Interviewer: The target is a helix-turn-helix protein from Lactobacillales: MADIANLDTIKWLFNNKSGYKIAKDTGIAQSTISRFQTGETKLENMRFSHAIKLTNYAENIKKEHNL

The starting antibody Fv is: VH: EVQLVESGGGLVQPGGSLRLSCAASGFSFGDHTMNWVRQAPGKGLEWVGEIRSFLYGGTTHYAESVKGRFTISRDDSKNSLYLQMNSLKTEDTAVYYCARDTYELLPNGRIIQYLDPWGQGTTVTVSS VL: DIVMTQTPLSLSVTPGQPASISCKSSQSLQYGDNNNLLNWVLQKPGQSPQRLIYEASNRFSGVPDRFSGSGSGTDFTLKISRVEAEDVGVYYCMQGSDNITFGQGTKLEIK

The two are predicted to dock like this:
């Protein structure tokens, strides 16, 4: 699968999963996730590697729930 | 109908080992995170640990009180969840429940998370 | 771990009267657009726990409308507007934001 980053998918994730579990499941630091979720850091400034991880993580959740 | 049935409880001496099973039916077991929750006599509920679906690498997480002594595993081909308990202590005496982590899509498009169903529980007594 | 603190631990209520249970978390349970990963669970005598409230304030299907939840962040409340005999049991708040933790439970009895 190609490495894809999708900001709309990441926004959906942040409104549907706690930052604690996102950090635990992706390995991204919880403080980093929190700053994106609160808007303290803009999503477009996210490291590409984090954006890919978060996009893939969100897509797996959607598949699990047939979305 | 969705069901969870625990088994394997019994009397065991401190320092001993016991393996609990949870048989699942009525849903796609392999797609769900599964949990163990225990309840000591006359006490409240205590989360023991979880095992994620293999889509998420089958990773496990444990309450500090059991870390290093308990191991959660799953066999998706048998729709079964397991709890291996080693180095048992008297404070491990409890009714042990399995519970499914459910993600539900609401009409408004949000996904919510909760524990349902719960099994009936199996009793573990650790006593000399 | 996120510590969940319930008060009171025991509650004796005359039938038809209201009941109120407080739950406080050691860390915020808020996420996204003011969502809170706080559930209420009821364990009736001799039974397994069962779902009651999700996202702090929403009743599951089949839960009577005399049950209501409120609160956000770290402070949450479960209210029963008119207690009935079938409401007897132990009520737990439960957070799902991190490794699951429960409050100590509140035993509701009819006097």
């Amino acid at each position: 699968m190609a490495d894809i980053a999708n900001l709309d998918t990441i926004k959906w994730l942040f409104n549907n999963k706690s930052g604690y579990k996102i950090a635990k499941d992706t390995g991204i630091a919880q403080s980093t996730i929190s700053r994106f979720q609160t808007g303290e850091t803009k999503l477009e400034n996210m490291r590409f590697s984090h954006a890919i991880k978060l996009t893939n993580y969100a897509e797996n959740i959607k598949k699990e729930h047939n979305l | 109908e969705v069901q969870l049935v625990e088994s394997g409880g019994g009397l065991v001496q401190p320092g001993g080992s016991l393996r609990l099973s949870c048989a699942a039916s009525g849903f796609s077991f392999g797609d769900h995170t599964m949990n163990w929750v225990r309840q000591a006599p006359g006490k409240g509920l205590e989360w023991v640990g979880e095992i994620r679906s293999f889509l998420y690498g089958g990773t496990t997480h444990y309450a500090e009180s059991v870390k290093g002594r308990f191991t959660i595993s799953r066999d998706d081909s048998k729709n079964s969840l397991y709890l291996q308990m080693n180095s048992l202590k008297t404070e491990d005496t409890a009714v042990y429940y399995c519970a499914r982590d459910t993600y539900e899509l609401l009409p408004n498009g949000r996904i919510i998370q909760y524990l349902d169903p719960w099994g009936q529980g199996t009793t573990v007594t650790v006593s000399s | 771990d996120i510590v969940m603190t319930q008060t009171p631990l025991s509650l004796s209520v005359t039938p038809g009267q209201p009941a109120s249970i407080s739950c406080k978390s050691s860390q915020s349970l808020q996420y996204g657009d003011n969502n809170n990963l706080l559930n209420w669970v009821l364990q009736k005598p001799g039974q397994s726990p069962q779902r009651l409230i999700y996202e702090a304030s929403n009743r599951f299907s089949g839960v009577p409308d005399r049950f209501s939840g409120s609160g956000s962040g770290t402070d949450f409340t479960l209210k029963i507007s008119r207690v009935e005999a079938e409401d007897v049991g132990v009520y737990y708040c439960m957070q799902g934001s991190d490794n699951i933790t429960f409050g100590q439970g509140t035993k509701l009895e009819i006097k």

Designer: All structures, and all verdicts on whether binding rises, falls or holds, are computed rather than measured.

Interviewer: Numbering sequentially along each chain, what does VL Asn35Glu do?

Designer: This CDR-L1 asparagine has no assignable contacts, because the starting design has no reliable placement on the target. The variant ranks worse. Its placement is also uncertain, so contacts cannot explain the result.

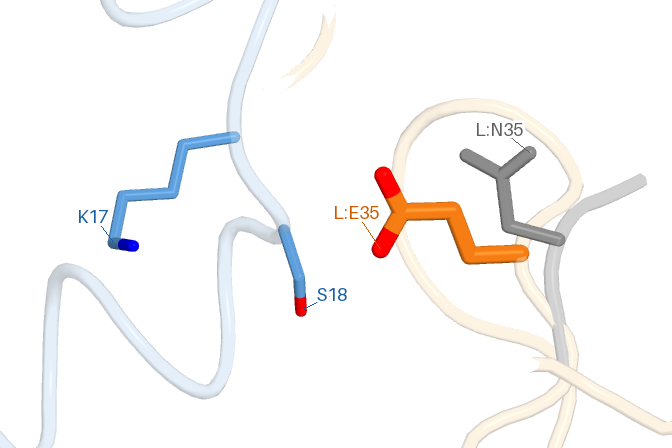
VL Asn35Glu is shown with target Lys17 and Ser18, the old side chain in gray, the new in orange and target residues in blue. In every panel, a dashed line is a polar contact in that particular model; the text counts only contacts that most of the models share.

Interviewer: Back on the starting design, what about VL Ser97Trp?

Designer: The serine, in CDR-L3, likewise has no dependable partners. With tryptophan the design ranks worse, and the large ring brings no trustworthy binding mode to interpret.

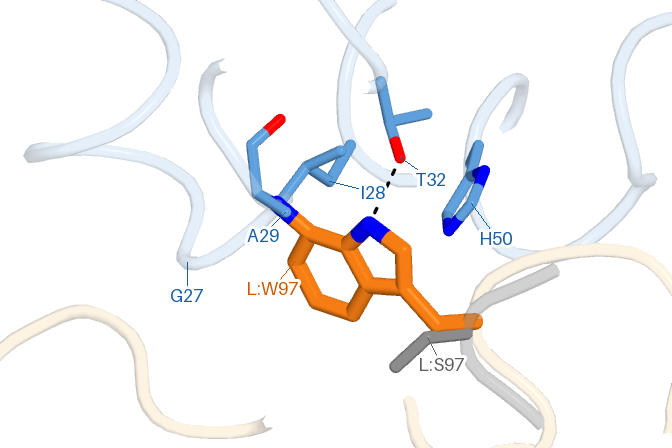
VL Ser97Trp is shown with target Gly27, Ile28, Ala29, Thr32 and His50.

Interviewer: And VH Tyr103Phe/VL Gly32Ala?

Designer: These remove a hydroxyl in CDR-H3 and add a methyl in CDR-L1, where contacts are still undefined. The pair ranks worse than the start, and the docking stays unresolved.

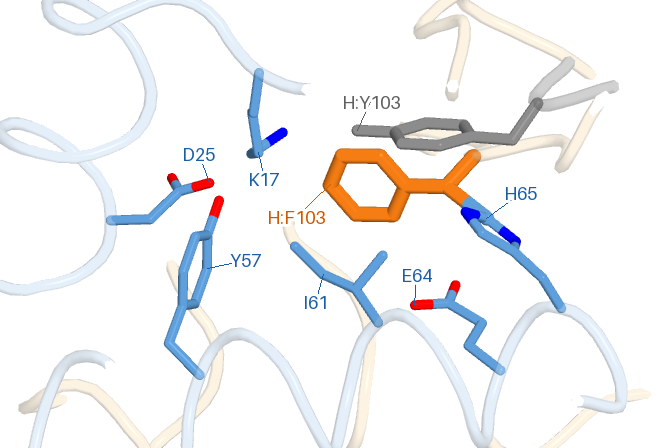
VH Tyr103Phe is shown with target Lys17, Asp25, Tyr57, Ile61, Glu64 and His65.

Interviewer: What happens with VH Gln113Glu/VL Ser97Phe?

Designer: Neither the CDR-H3 glutamine nor the CDR-L3 serine has a known partner. This variant ranks better and becomes the baseline on which further substitutions are made. A credible interface appears: VH Glu113 forms a salt bridge with target Lys21, while VL Phe97 rests against target Ser18 and Tyr20, its backbone hydrogen bonding to that serine. Charge pairing and packing may both help, but their shares cannot be separated.

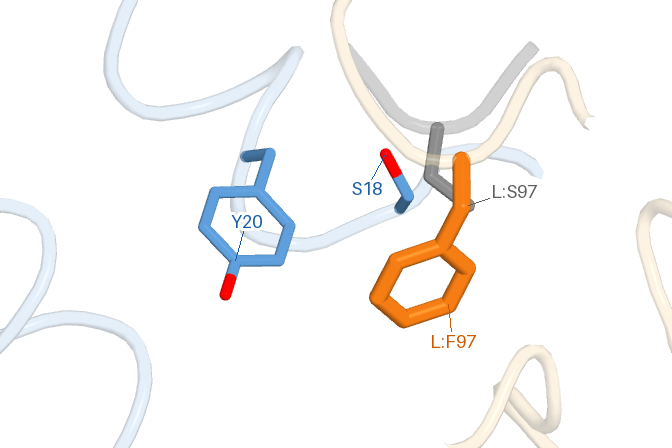
VL Ser97Phe is shown with target Ser18 and Tyr20.

Interviewer: How does VH Ile111Asn compare with that baseline?

Designer: The CDR-H3 isoleucine lies against target Trp12 and His65, and its backbone hydrogen bonds to target Asn16. Asparagine ranks worse, and the placement becomes unreliable again. A polar amide is probably a poor replacement for hydrocarbon against those rings.

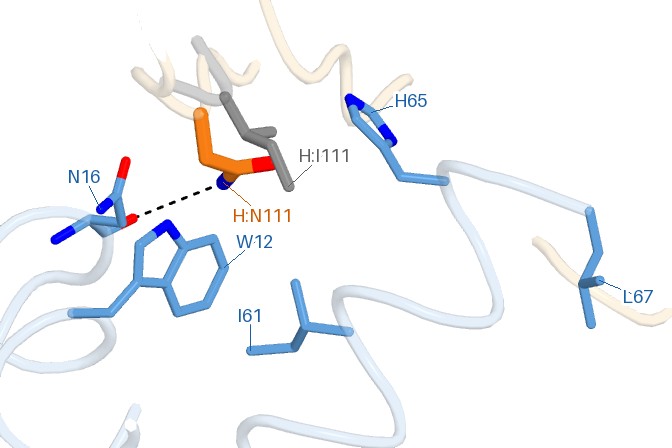
VH Ile111Asn is shown with target Trp12, Asn16, Ile61, His65 and Leu67.

Interviewer: What about VH Asp31Ser/VL Phe97Met?

Designer: The CDR-H1 aspartate only grazes target Glu64, and the phenylalanine covers target Ser18 and Tyr20. The combination ranks better, so both substitutions are kept. Contacts at both positions stay the same and do not explain the gain. Serine might ease repulsion from the target's glutamate, or flexible methionine might fit more comfortably.

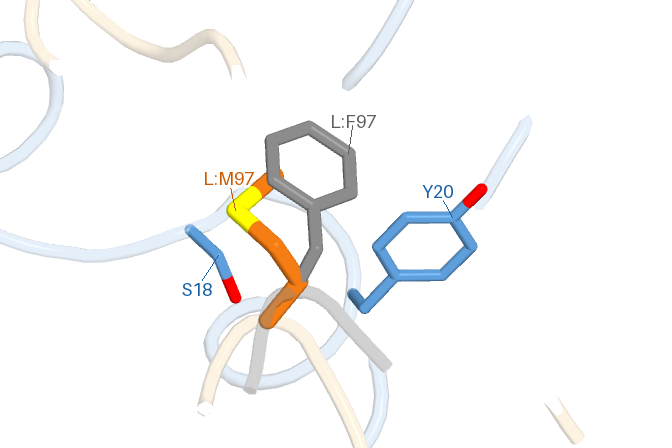
VL Phe97Met is shown with target Ser18 and Tyr20.

Interviewer: And VH Arg110Tyr/VL Gly32Ile?

Designer: The CDR-H3 arginine hydrogen bonds to the backbone of target Asn15, and the glycine brushes target Phe14 and Asn15. This variant ranks far worse, with no dependable docking. Losing the hydrogen bond or crowding CDR-L1 with a branched side chain could be responsible.

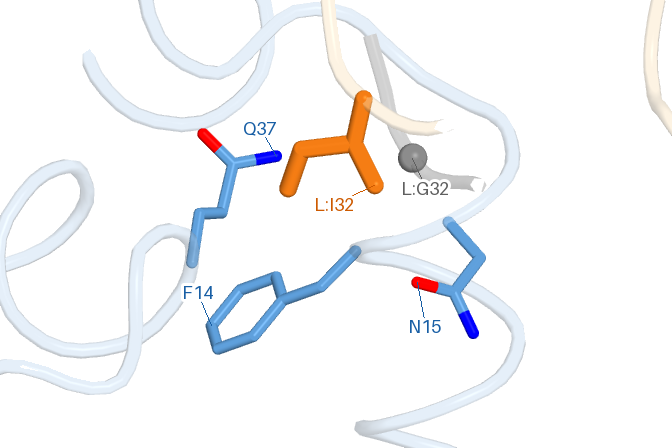
VL Gly32Ile is shown with target Phe14, Asn15 and Gln37.

Interviewer: What does VH Arg52Tyr/VH Arg110Gln do?

Designer: VH Arg52, in CDR-H2, forms a salt bridge with target Asp25 but sits near the like charge of target Lys17. VH Arg110 holds the target's Asn15 backbone. Replacing both ranks far worse. The tyrosine still hydrogen bonds to target Asp25, while the glutamine scarcely reaches target Asn16. VH Glu50 takes over from VH Glu113 at target Lys21, VH Ile111 loses its backbone bond, and VL Asp33 loses packing against target Asn15. The cost may lie in the missing charge pair with the aspartate, a loosened hold on the two target asparagines, or both.

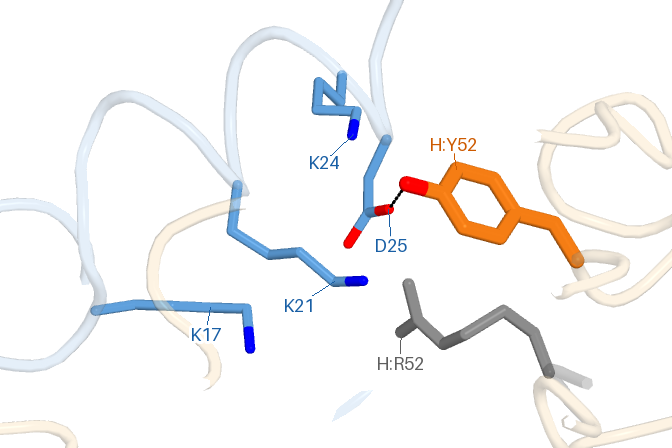
VH Arg52Tyr is shown with target Lys17, Lys21, Lys24 and Asp25.

Interviewer: How about VH Tyr56Phe/VL Gly96Leu?

Designer: The CDR-H2 tyrosine leans on target Tyr57, and the CDR-L3 glycine lightly touches target Lys21. The result ranks far worse. Yet phenylalanine extends the packing to target Asn60, Ile61 and Glu64, and the leucine's backbone hydrogen bonds to target Lys21. Those contacts do not account for the drop. Perhaps the binder loop needs glycine's small size or flexibility.

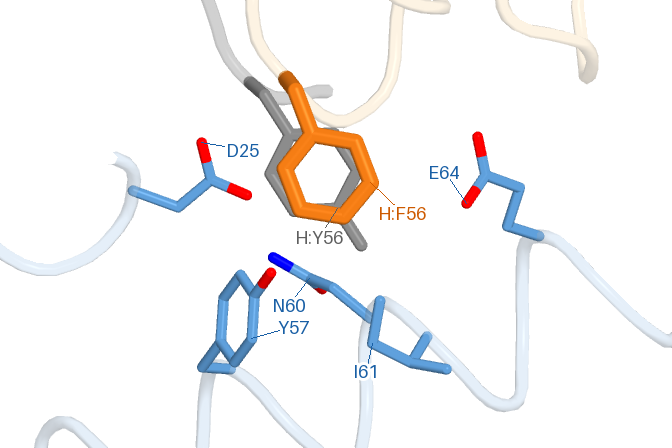
VH Tyr56Phe is shown with target Asp25, Tyr57, Asn60, Ile61 and Glu64.

Interviewer: And VL Met97Ala alone?

Designer: Methionine nestles against target Ser18 and Tyr20, with a backbone hydrogen bond to the serine. Alanine ranks worse. The bond survives but the packing disappears, and VH Arg52 comes near the like charge of target Lys21. This suggests that the methionine side chain itself contributes.

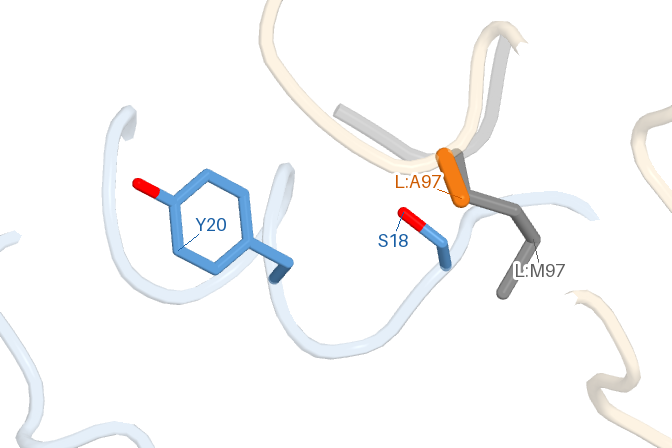
VL Met97Ala is shown with target Ser18 and Tyr20.

Interviewer: What comes of VH Tyr56Trp/VH Tyr103Ile?

Designer: VH Tyr56 contacts target Tyr57, while VH Tyr103 lies against target Lys17 and His65 and hydrogen bonds to the lysine. The variant ranks about the same, so the baseline stands. Tryptophan adds packing with target Asn60 and Ile61 and a hydrogen bond to target Glu64. Isoleucine keeps only the histidine contact, and VH Glu113 switches from target Lys21 to Lys17. Gains and losses may cancel.

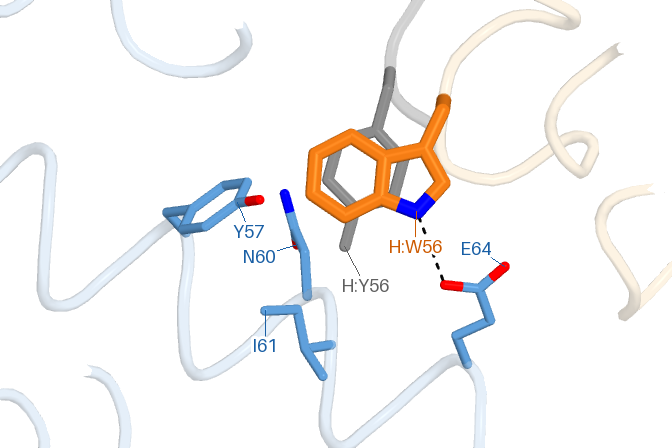
VH Tyr56Trp is shown with target Tyr57, Asn60, Ile61 and Glu64.

Interviewer: What about VH Tyr103Trp/VH Arg110Tyr?

Designer: The original tyrosine engages target Lys17 and His65, and the arginine bonds to the target's Asn15 backbone. This pair ranks far worse and cannot be placed with confidence. Loss of the arginine is again a suspect, though tryptophan's bulk could also disturb CDR-H3.

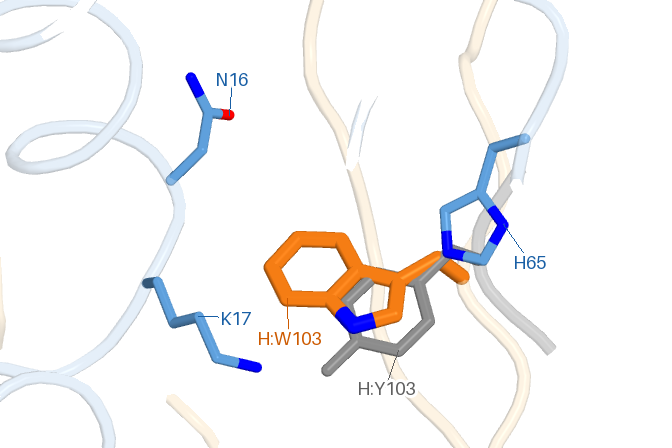
VH Tyr103Trp is shown with target Asn16, Lys17 and His65.

Interviewer: And VL Tyr31Ser/VL Asn35Arg?

Designer: In CDR-L1, the tyrosine spans target Asn15, Asn16 and Lys17, and the asparagine hydrogen bonds to both backbone and side chain of target Asn15. The variant ranks far worse. Serine merely skims target Ser18, and arginine makes only glancing contact with target Asn16 through Ser18. VH Arg110 and VL Asp33 also lose their hydrogen bonds to target Asn15, although VH Leu55 gains packing with target Asn60. The broad ring and short amide probably support a shared network.

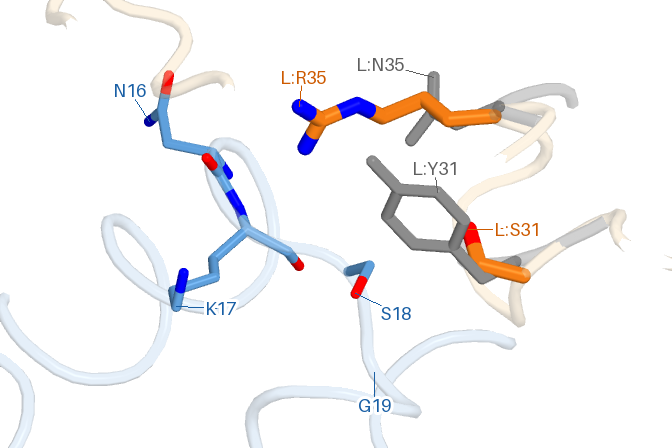
VL Tyr31Ser/VL Asn35Arg is shown with target Asn16, Lys17, Ser18 and Gly19.

Interviewer: How does VH Arg110Ser/VL Asn35Leu fare?

Designer: Both original residues hydrogen bond to target Asn15. Without them, the design ranks far worse. Serine makes faint contact with target Asn16, as leucine does with target Asn15 and Asn16. VH Ile111 loses its backbone bond, VL Tyr31 slips off target Asn15, and VH Arg52 shifts from target Lys17 toward Lys21, Lys24 and Asp25. Serine is likely too short to replace arginine, and leucine's side chain cannot hydrogen bond.

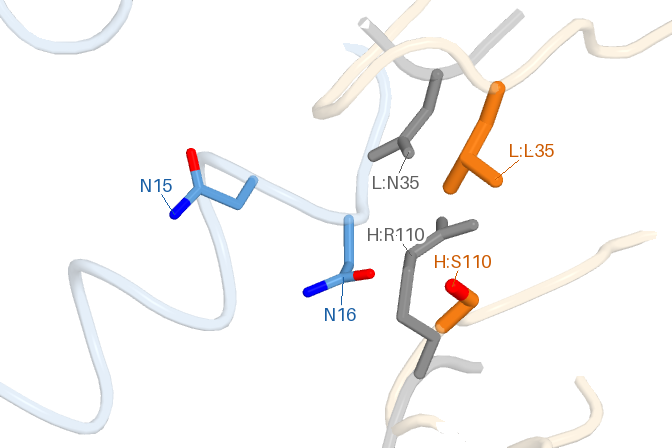
VH Arg110Ser/VL Asn35Leu is shown with target Asn15 and Asn16.

Interviewer: What does VH Tyr103Met do?

Designer: It removes the ring that touches target Lys17 and His65, along with the hydrogen bond to that lysine. Methionine ranks better and joins the baseline. It stays against target His65 and adds a backbone hydrogen bond to it, while VH Glu113 moves from target Lys21 to Lys17. That switch also occurs in the isoleucine variant without a net gain, so a flexible chain permitting the new backbone bond may be the more important difference.

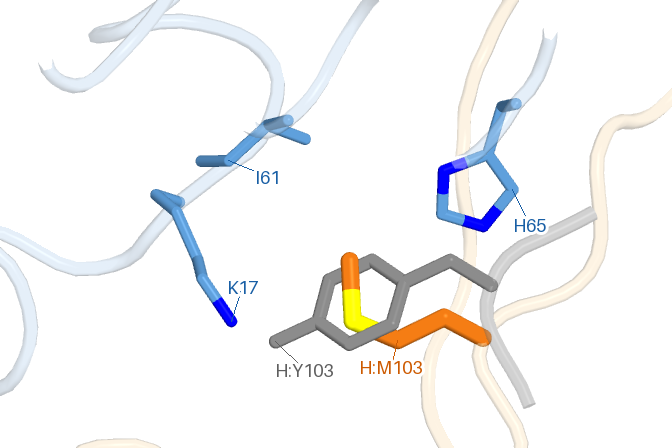
VH Tyr103Met is shown with target Lys17, Ile61 and His65.

Interviewer: And VH Tyr56Leu/VH Leu105Pro?

Designer: The tyrosine now contacts target Asp25, Tyr57 and Ile61, and the CDR-H3 leucine meets target Leu67. This variant ranks better, and both substitutions are kept. VH Leu56 fits against target Tyr57, Asn60 and Ile61, while proline retains the contact with target Leu67. VH Ser31 settles against target Glu64, VH Ser53 hydrogen bonds to that glutamate, and the VH Gly109 backbone bonds to target Trp12. VH Arg52 is no longer near target Lys17. In exchange, VH Ile111 leaves target His65, and VL Gly32 loses a backbone bond with target Phe14. The smaller leucine may let CDR-H2 approach the helix, or proline may steady CDR-H3, but neither is tested alone.

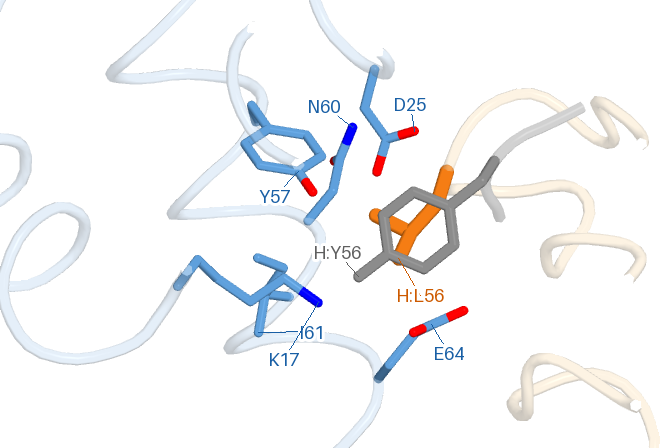
VH Tyr56Leu is shown with target Lys17, Asp25, Tyr57, Asn60, Ile61 and Glu64.

Interviewer: Which design is best overall?

Designer: That one, carrying VH Asp31Ser/Tyr56Leu/Tyr103Met/Leu105Pro/Gln113Glu and VL Ser97Met. It ranks far better than the start, and its interface is predicted with confidence. Its sequence is: VH: EVQLVESGGGLVQPGGSLRLSCAASGFSFGSHTMNWVRQAPGKGLEWVGEIRSFLLGGTTHYAESVKGRFTISRDDSKNSLYLQMNSLKTEDTAVYYCARDTMEPLPNGRIIEYLDPWGQGTTVTVSS VL: DIVMTQTPLSLSVTPGQPASISCKSSQSLQYGDNNNLLNWVLQKPGQSPQRLIYEASNRFSGVPDRFSGSGSGTDFTLKISRVEAEDVGVYYCMQGMDNITFGQGTKLEIK

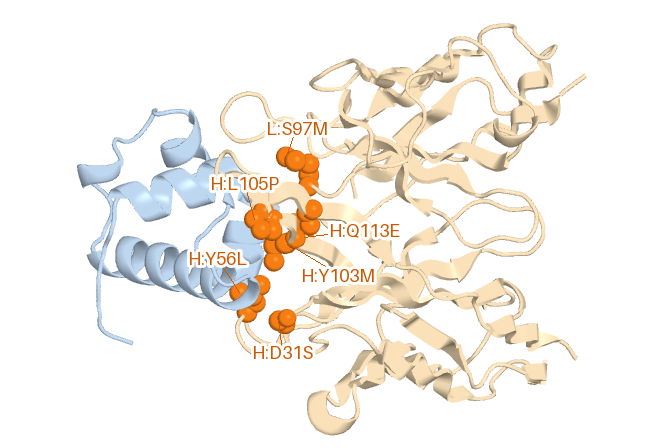
The final complex is shown with the target in pale blue, the binder in pale orange and side chains that differ from the start as orange spheres.

Interviewer: What does this target want from a binder?

Designer: The predictions favor a precise hold around target Asn15 and Asn16, with hydrogen bonds from VH Arg110 and VL Asn35, an aromatic ring at VL Tyr31, and hydrophobic VH Ile111 reaching target Trp12. They also favor complementary charges: in the final model VH Glu113 pairs with target Lys17 and Lys21, VH Arg52 with target Asp25, and VL Asp98 with target Lys24. Medium-sized nonpolar side chains suit the packing sites, with VL Met97 at target Tyr20, VH Met103 at target Ile61 and His65, and VH Leu56 at target Tyr57 and Ile61.

They disfavor a polar amide in place of VH Ile111 and trimming VL Met97 to alanine. Replacing VH Arg110, VH Arg52, VL Tyr31 or VL Asn35, or enlarging VL Gly32 or VL Gly96, also looks risky, though that evidence comes mostly from paired substitutions.